User: The target is a DUF3418 domain-containing protein from Mycobacterium.

Target sequence: PPPAQTDAIADIRAQLNRLLPAGFVTATGPAHLADLNRYLLGIRRRLDGLPRAAQADRDRMQQVHAVRDAYDELVQNLPQPARATADVRDIARQIEELRVSLWAQQLGTPSPVSEQRIYRAIDAVRDRW

Starting minibinder: PPPPPEEPEKAELERLKAAIKAIIDFLMFLLERLRERAEEEEPPPPDEPEPPPEEEEEEPEEDEVTDARIRRVVRELDQEFEEEQQ

The predicted pose of the binder on its target:
Amino acid sequence: PPPAQTDAIADIRAQLNRLLPAGFVTATGPAHLADLNRYLLGIRRRLDGLPRAAQADRDRMQQVHAVRDAYDELVQNLPQPARATADVRDIARQIEELRVSLWAQQLGTPSPVSEQRIYRAIDAVRDRW
Amino acid sequence: PPPPPEEPEKAELERLKAAIKAIIDFLMFLLERLRERAEEEEPPPPDEPEPPPEEEEEEPEEDEVTDARIRRVVRELDQEFEEEQQ
Repeated sequence: PPPAQTDAIADIRAQLNRLLPAGFVTATGPAHLADLNRYLLGIRRRLDGLPRAAQADRDRMQQVHAVRDAYDELVQNLPQPARATADVRDIARQIEELRVSLWAQQLGTPSPVSEQRIYRAIDAVRDRW
Repeated sequence: PPPPPEEPEKAELERLKAAIKAIIDFLMFLLERLRERAEEEEPPPPDEPEPPPEEEEEEPEEDEVTDARIRRVVRELDQEFEEEQQ
């Protein structure tokens, strides 16, 4: 059965495995490592709020999961070479920026981010391929 | 039915917080090292010798150490979490 623990812990563990794959330090430039640090600070902010804001966390997590599911469906339907393109990786980055905007708004995001913008980016990639 | 939650959620949260703190500390250290390397890679004034390539070897070694430390934290967190799920 699903764990009795919060779904948030599972979500964060999945996020960490996506952000920190083997070799990420040598493959990542300094600008992206700075972004990664902001995403981790966002997780820390989320964890600090979890004991008192579990309903809000679930609502935010469901928003992100809906976008992530659409992204995963896009990637499943792309040819293998397209999956590694900058446009596709940028959508994953925007999902991480959405998380910052939802849980750690005071950290800021480099550009506007929203579910709508991410869905438009997904549609643009789908239309190209 | 699963047992009532006593402190497993709190213990898991505390382990996640510690892991995130450790990862952030390692990344901040790495970002400072990368900033320092960028400043040293500026061209020197004329008539000064360029640094030897040995500084590049330090960059890969430190990056590999930082990567390994972070991966170890993630691996240990995953192992502890799965043990509590059983």

Model: All structures and binding effects discussed here are predicted by a model, not measured in a laboratory.

User: The first variant swaps E to D at position 9 and K to F at position 17 in the binder's first helix. E9 grazes target Q5, and K17 rests against target L47. How does it fare?

Model: It ranks lower, so the starting sequence remains the working design. The model cannot place the variant reliably, which leaves no new contacts to read. Either the shorter acid or the bulky, uncharged ring could be responsible.

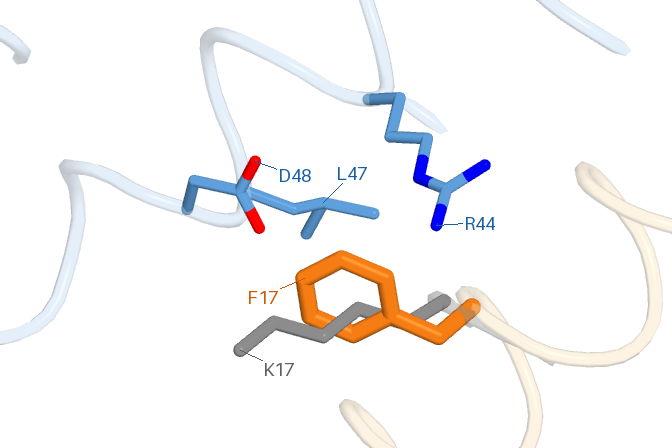
K to F at position 17 near target R44, L47 and D48, with the old side chain gray, the new one orange and target residues blue. The close-ups each come from a single predicted structure, whose polar contacts are dashed; the text follows the consensus of the predictions, so the two can differ.

User: What about L to I at position 31? That leucine, further along the first helix, touches target L33 and A34.

Model: This ranks higher and becomes the working design. I31 keeps L33 and meets N37 in place of A34, while binder R71 loses touch with target P21. Isoleucine is similarly hydrophobic but branches closer to the backbone, a shape that may suit this stretch of target helix better.

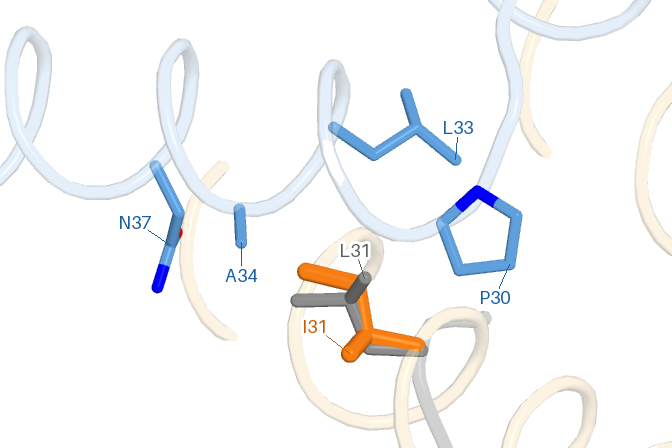
L to I at position 31, with target P30, L33, A34 and N37.

User: And R to V at position 15, a first-helix site with no lasting target contact?

Model: It ranks far lower, with no dependable binding pose, and R15 stays. Lost contacts cannot explain this. Valine favors helices less than arginine does, so the swap may unsettle the binder itself.

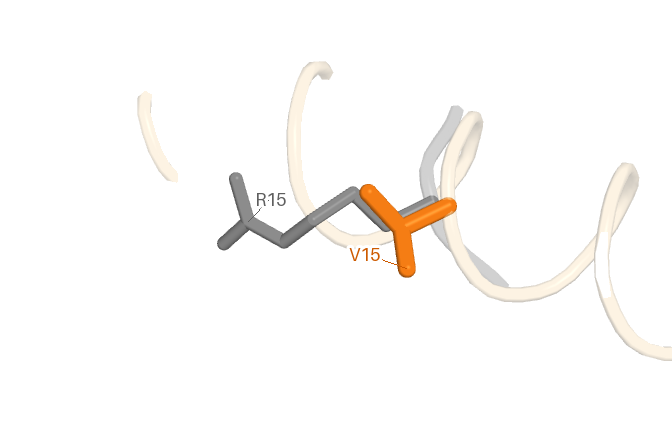
R to V at position 15, with no target residue near enough to show.

User: Next come L to S at position 34 and D to I at position 67. L34 touches target P30. D67, in the second helix, hydrogen-bonds to the backbone of target G23 and F24 and lies against F24 and V25.

Model: The pair underperforms in silico and is dropped. Its placement on the target is uncertain. Serine offers little hydrophobic surface and isoleucine's side chain cannot hydrogen-bond, so either swap might contribute.

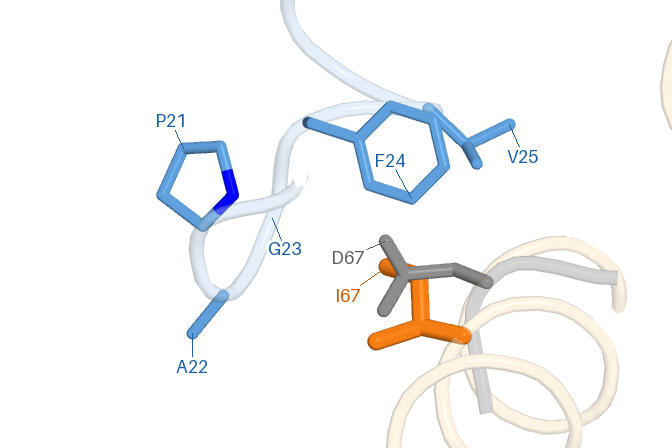
D to I at position 67, beside target P21 through V25.

User: Suppose D to I at position 67, with those same backbone bonds at stake, comes with Q to R at position 79, which has no regular target partner?

Model: That also ranks lower without a reliable pose, leaving the working design unchanged. Suspicion falls on the shared swap at 67, although neither variant isolates it.

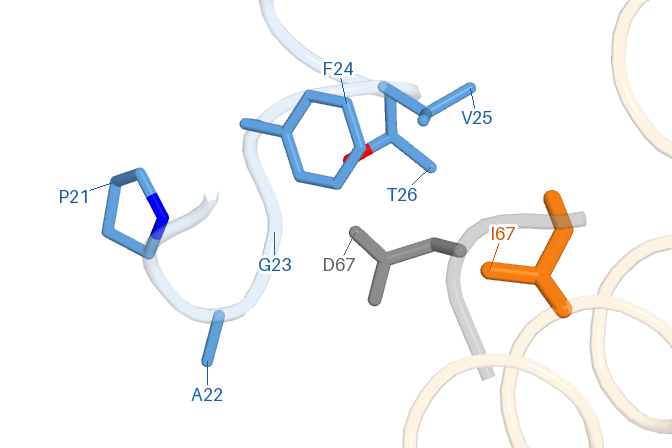
D to I at position 67 near target P21 through T26, with the variant overlaid on the earlier design's pose.

User: How about E to M at position 12 with L to M at position 16? In the first helix, E12 touches target I9, and L16 nestles among target I9, I12 and L47.

Model: Together they outperform the working design in silico, and both are carried forward. M16 keeps the leucine's partners, while M12 makes no consistent contact. Binder L13 gains target P51, and binder I23 gains target L40. Flexible methionine, or the removal of a charge beside a hydrophobic patch, may let the helix settle better, but the credit cannot be divided.

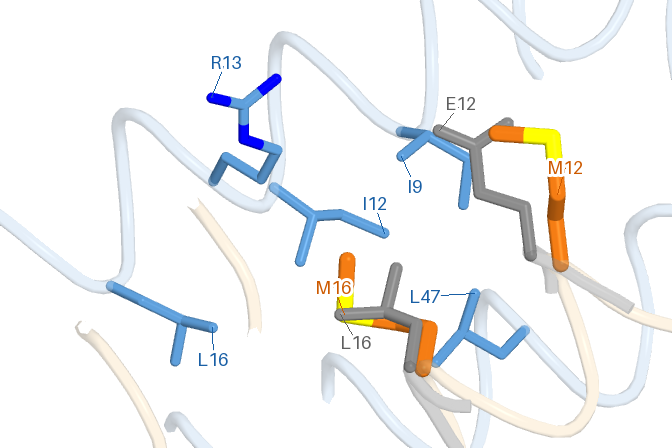
L to M at position 16 and E to M at position 12, with target I9, I12, R13, L16 and L47.

User: What does E to D at position 9 do alone? E9 now lies against target P3.

Model: The variant ranks lower, so E9 is kept. D9 only brushes target Q5, and further along, binder I20 loses target L16 and binder I23 loses target L40. Aspartate has the same charge but less reach and a weaker preference for helices, which may disturb how this helix sits.

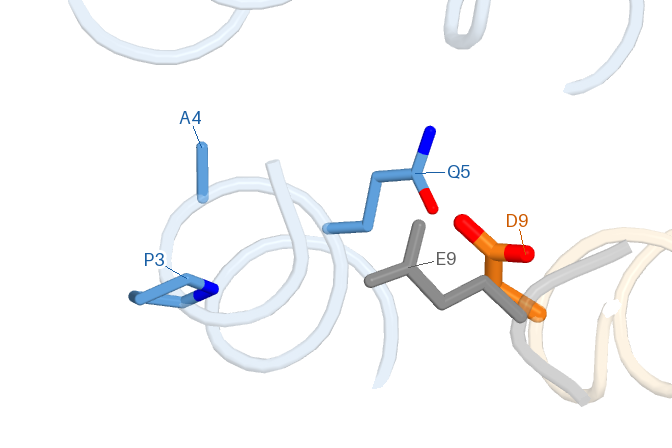
E to D at position 9, with target P3, A4 and Q5.

User: Consider R to M at position 71 in the second helix. R71 hydrogen-bonds to the backbone of target L20 and touches A22.

Model: It underperforms in silico and is set aside. M71 lies against target P21 and A22 without the hydrogen bond, and binder D78 loses its bond to target N17. Binder K17, K21 and I24 all pick up target R44, but this apparently does not make up for the polar contacts lost along the second helix.

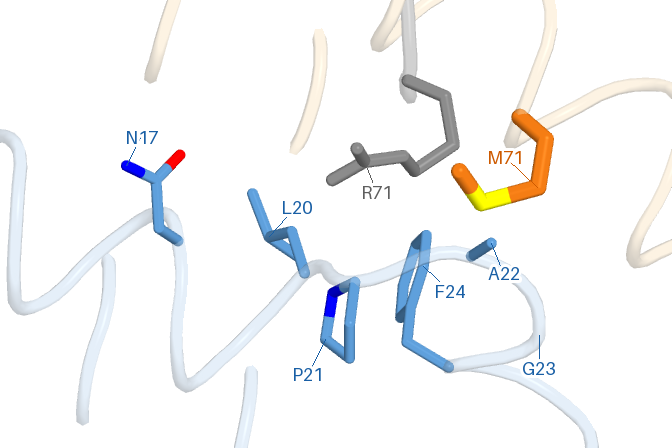
R to M at position 71, with target N17 and L20 through F24.

User: And D to I at position 67 by itself? Here D67 bonds to the backbone of target G23 and V25 and rests on V25.

Model: Alone, it ranks far lower, and the model finds no convincing pose. D67 stays. The target loop presents backbone NH groups that a carboxylate can accept hydrogen bonds from, and isoleucine would probably cover them without satisfying them.

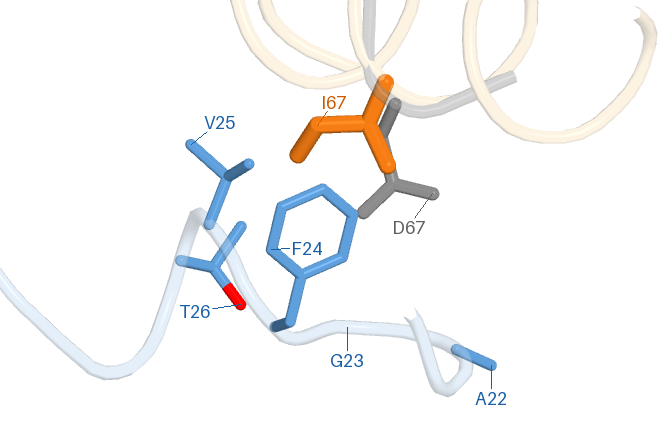
D to I at position 67, facing target A22 through T26.

User: Another variant has M to L at position 16 and K to Q at position 21. M16 contacts target I9, I12 and L47, while K21 has no steady partner.

Model: It ranks about level, so the working design keeps M16 and K21. Binder L16 touches the same residues, and Q21 hydrogen-bonds to target R44. Binder D63 also gains target V25, and R71 gains target P21. Position 16 seems to accept either hydrophobic residue, unless the swaps offset each other. Extra contacts evidently need not raise the ranking.

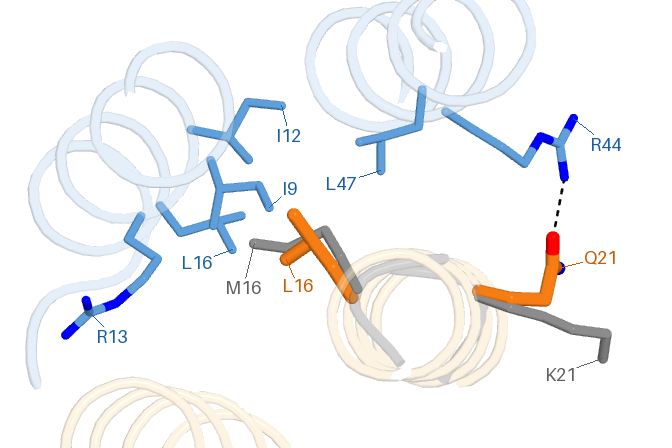
M to L at position 16 and K to Q at position 21, with target I9, I12, R13, L16, R44 and L47.

User: What happens with I to Y at position 70? This second-helix isoleucine sits against target L20 and F24.

Model: The variant underperforms by a wide margin in silico and is discarded. No trustworthy pose emerges. A plausible reason is that tyrosine's large ring and polar hydroxyl fit poorly in a hydrophobic space suited to isoleucine.

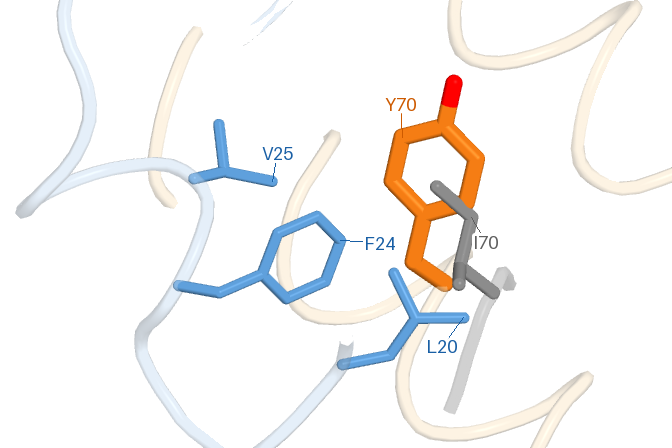
I to Y at position 70, with target L20, F24 and V25.

User: Take I to L at position 31 with L to A at position 77. I31 touches target L33, and L77, in the second helix, just grazes target L16.

Model: This ranks far lower, with no well-defined placement, and neither swap is kept. It undoes the earlier gain at 31, and alanine may also leave a gap in the packing around 77. Their separate shares are unknown.

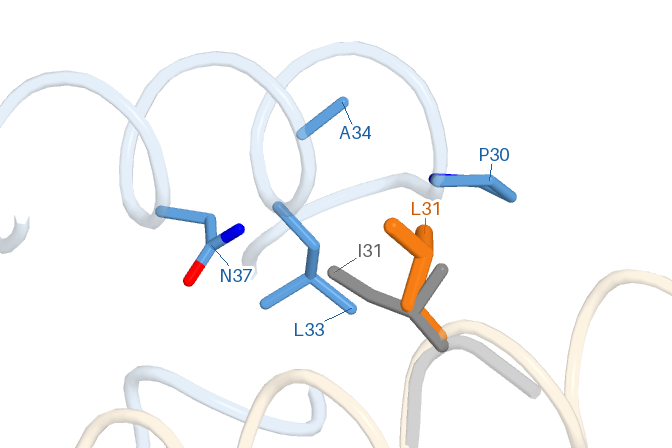
I to L at position 31, near target P30, L33, A34 and N37.

User: How does I to F at position 23 do? I23, midway along the first helix, contacts target L20 and L40.

Model: It ranks much lower, and I23 remains. The model cannot settle on a pose. Phenylalanine is hydrophobic too, so the likely problem is shape: its rigid ring may crowd the target's leucines.

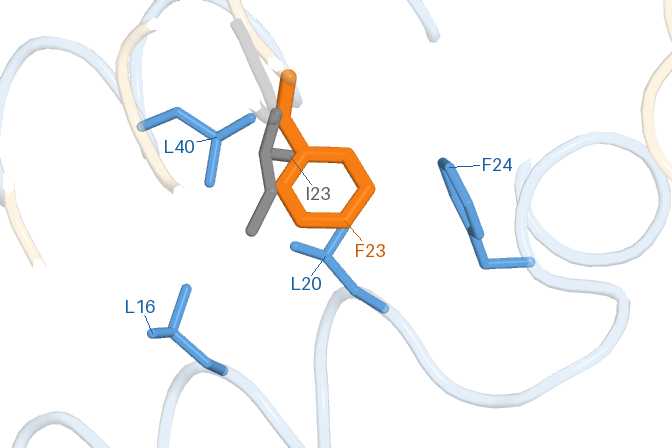
I to F at position 23, among target L16, L20, F24 and L40.

User: What about E to G at position 64, a second-helix residue with no persistent target contact?

Model: The ranking is essentially unchanged, and the working design retains E64. Glycine makes no steady contact either. Binder D63, R71 and D78 gain contacts with target V25, P21 and R13 respectively, while binder L34 loses target P30. The side chain at 64 appears to matter little.

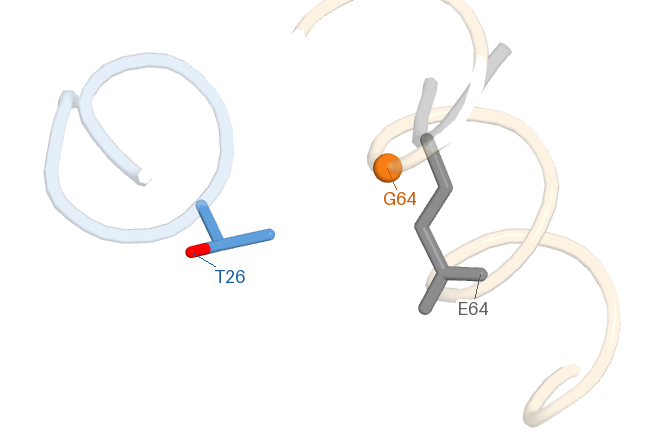
E to G at position 64, near target T26.

User: Next door is D to E at position 63. D63 only skims target V25 and T26.

Model: This one outperforms the working design in silico and replaces it. E63 makes fuller contact with both residues, probably because its extra methylene spans the gap. Binder E82 also forms a salt bridge with target R13, while binder L30 and L34 lose target L33 and P30 respectively.

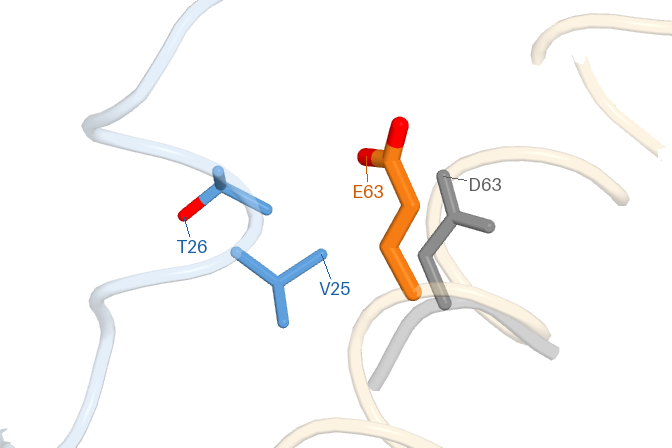
D to E at position 63, with target V25 and T26.

User: Now K to L at position 17 with L to A at position 34. K17 lies along target L47 and forms a salt bridge with D48, and L34 lightly touches target L33.

Model: The combination ranks lower and is not adopted. L17 still meets target L47 but cannot pair with D48, and A34 contacts target P30. The missing salt bridge is a reasonable suspect, though the smaller side chain at 34 could contribute.

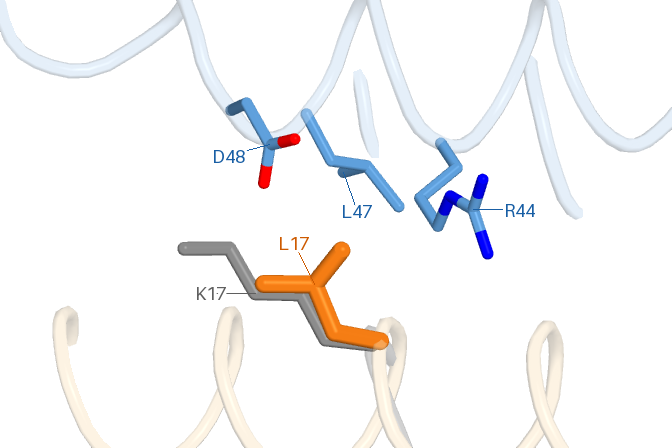
K to L at position 17, with target R44, L47 and D48.

User: What of E to N at position 9 and I to P at position 31? At this point E9 rests on target Q5, and I31 on target L33.

Model: They underperform heavily in silico, so both are left behind. N9 touches target P1 and hydrogen-bonds to Q5, but binder P31 has no stable contact. Other contacts shuffle: binder I20 takes target L40 as I23 loses it, binder L27 trades target N37 for F24, and K17 gains a backbone hydrogen bond with target R44. Proline lacks the backbone NH a helix needs and may distort this one, although the swap at 9 cannot be cleared.

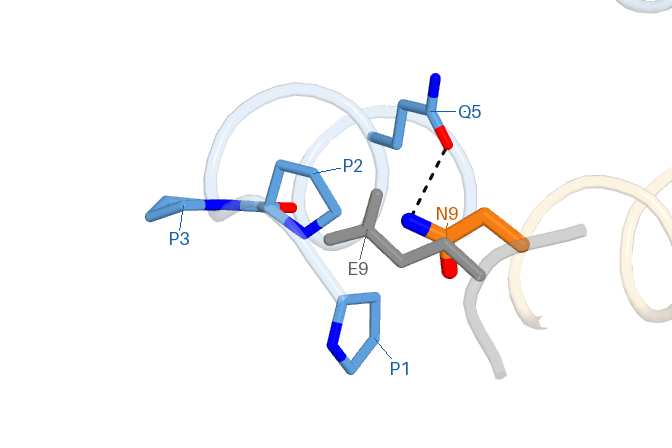
E to N at position 9, beside target P1, P2, P3 and Q5.

User: How about K to R at position 17 and M to Q at position 28? K17 has its contact with target L47 and its salt bridge to D48, and M28, also in the first helix, touches target N37.

Model: This variant ranks higher and becomes the working design. R17 preserves both interactions and adds a hydrogen bond to the backbone of L47. Q28 still lies against N37 and now hydrogen-bonds to it. Each swap adds a polar bond while keeping the packing, so either or both may explain the gain.

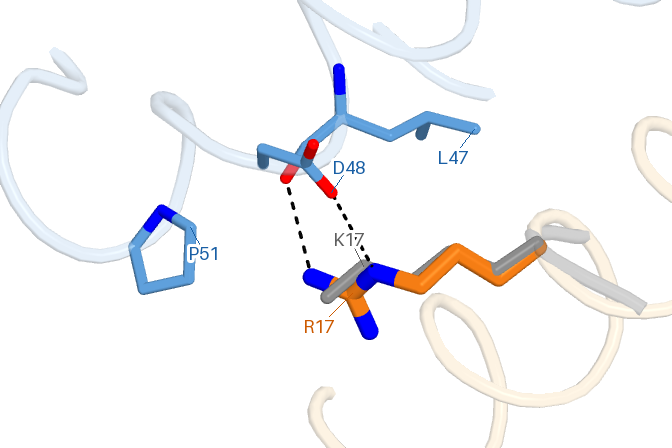
K to R at position 17, with target L47, D48 and P51.

User: And A to R at position 11 with V to S at position 74? A11 has no steady target contact, and V74, in the second helix, brushes target N17 and L20.

Model: The pair ranks lower, and the working design stands. Neither new side chain holds a target contact. Binder L27 loses target L33, Q28 loses its hydrogen bond to target N37, and D67 no longer rests on target F24. Valine may help support the interface, but the effect of R11 cannot be separated out.

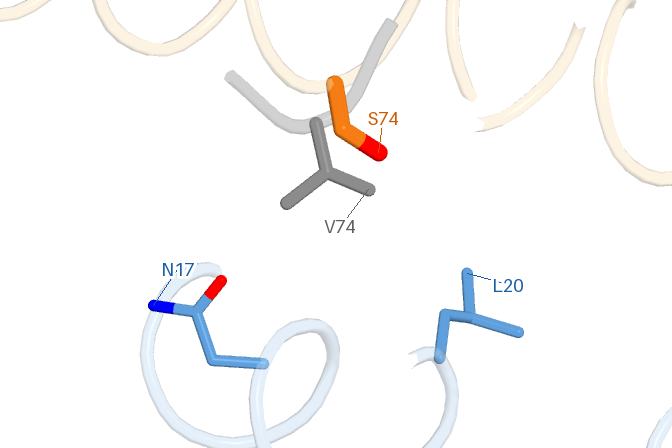
V to S at position 74, near target N17 and L20.

User: Which design is best overall, and what does this target want from a binder?

Model: The best design is: PPPPPEEPEKAMLERMRAAIKAIIDFLQFLIERLRERAEEEEPPPPDEPEPPPEEEEEEPEEEEVTDARIRRVVRELDQEFEEEQQ

It ranks far higher than the start, with a confidently predicted interface. It carries E to M at position 12, L to M at position 16, K to R at position 17, M to Q at position 28, L to I at position 31 and D to E at position 63.

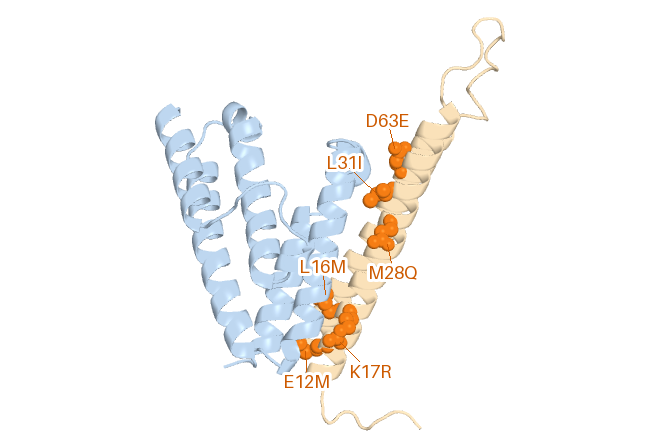
The whole final complex, with the target pale blue, the binder pale orange and side chains that differ from the start as orange spheres.

The predictions favor an aliphatic face on the binder's first helix. L13 meets target L50 and P51, and M16 meets target I9, I12 and L47. I20, I23 and I24 cover the surface around target L16, L20, L40 and I43, while L27, L30 and I31 continue toward target L33, L36 and V25. From the second helix, I70 sits on target L20 and F24, and F81 on target I9 and R13.

Around that core, the predictions favor polar side chains matched to specific partners. Binder D67 and R71 bond to the backbone of the target's L20 to V25 stretch, R17 pairs with target D48, Q28 with target N37, and D78 with target R13 and N17. Glutamate is preferred to aspartate at binder positions 9 and 63.

They disfavor aromatic rings at 23 and 70, hydrophobic replacements at 67 and 71, and valine at 15, even though that site makes no steady target contact. Proline at 31, loss of the charge at 17 and smaller residues at 34, 74 and 77 also call for caution, though each appears only alongside another swap.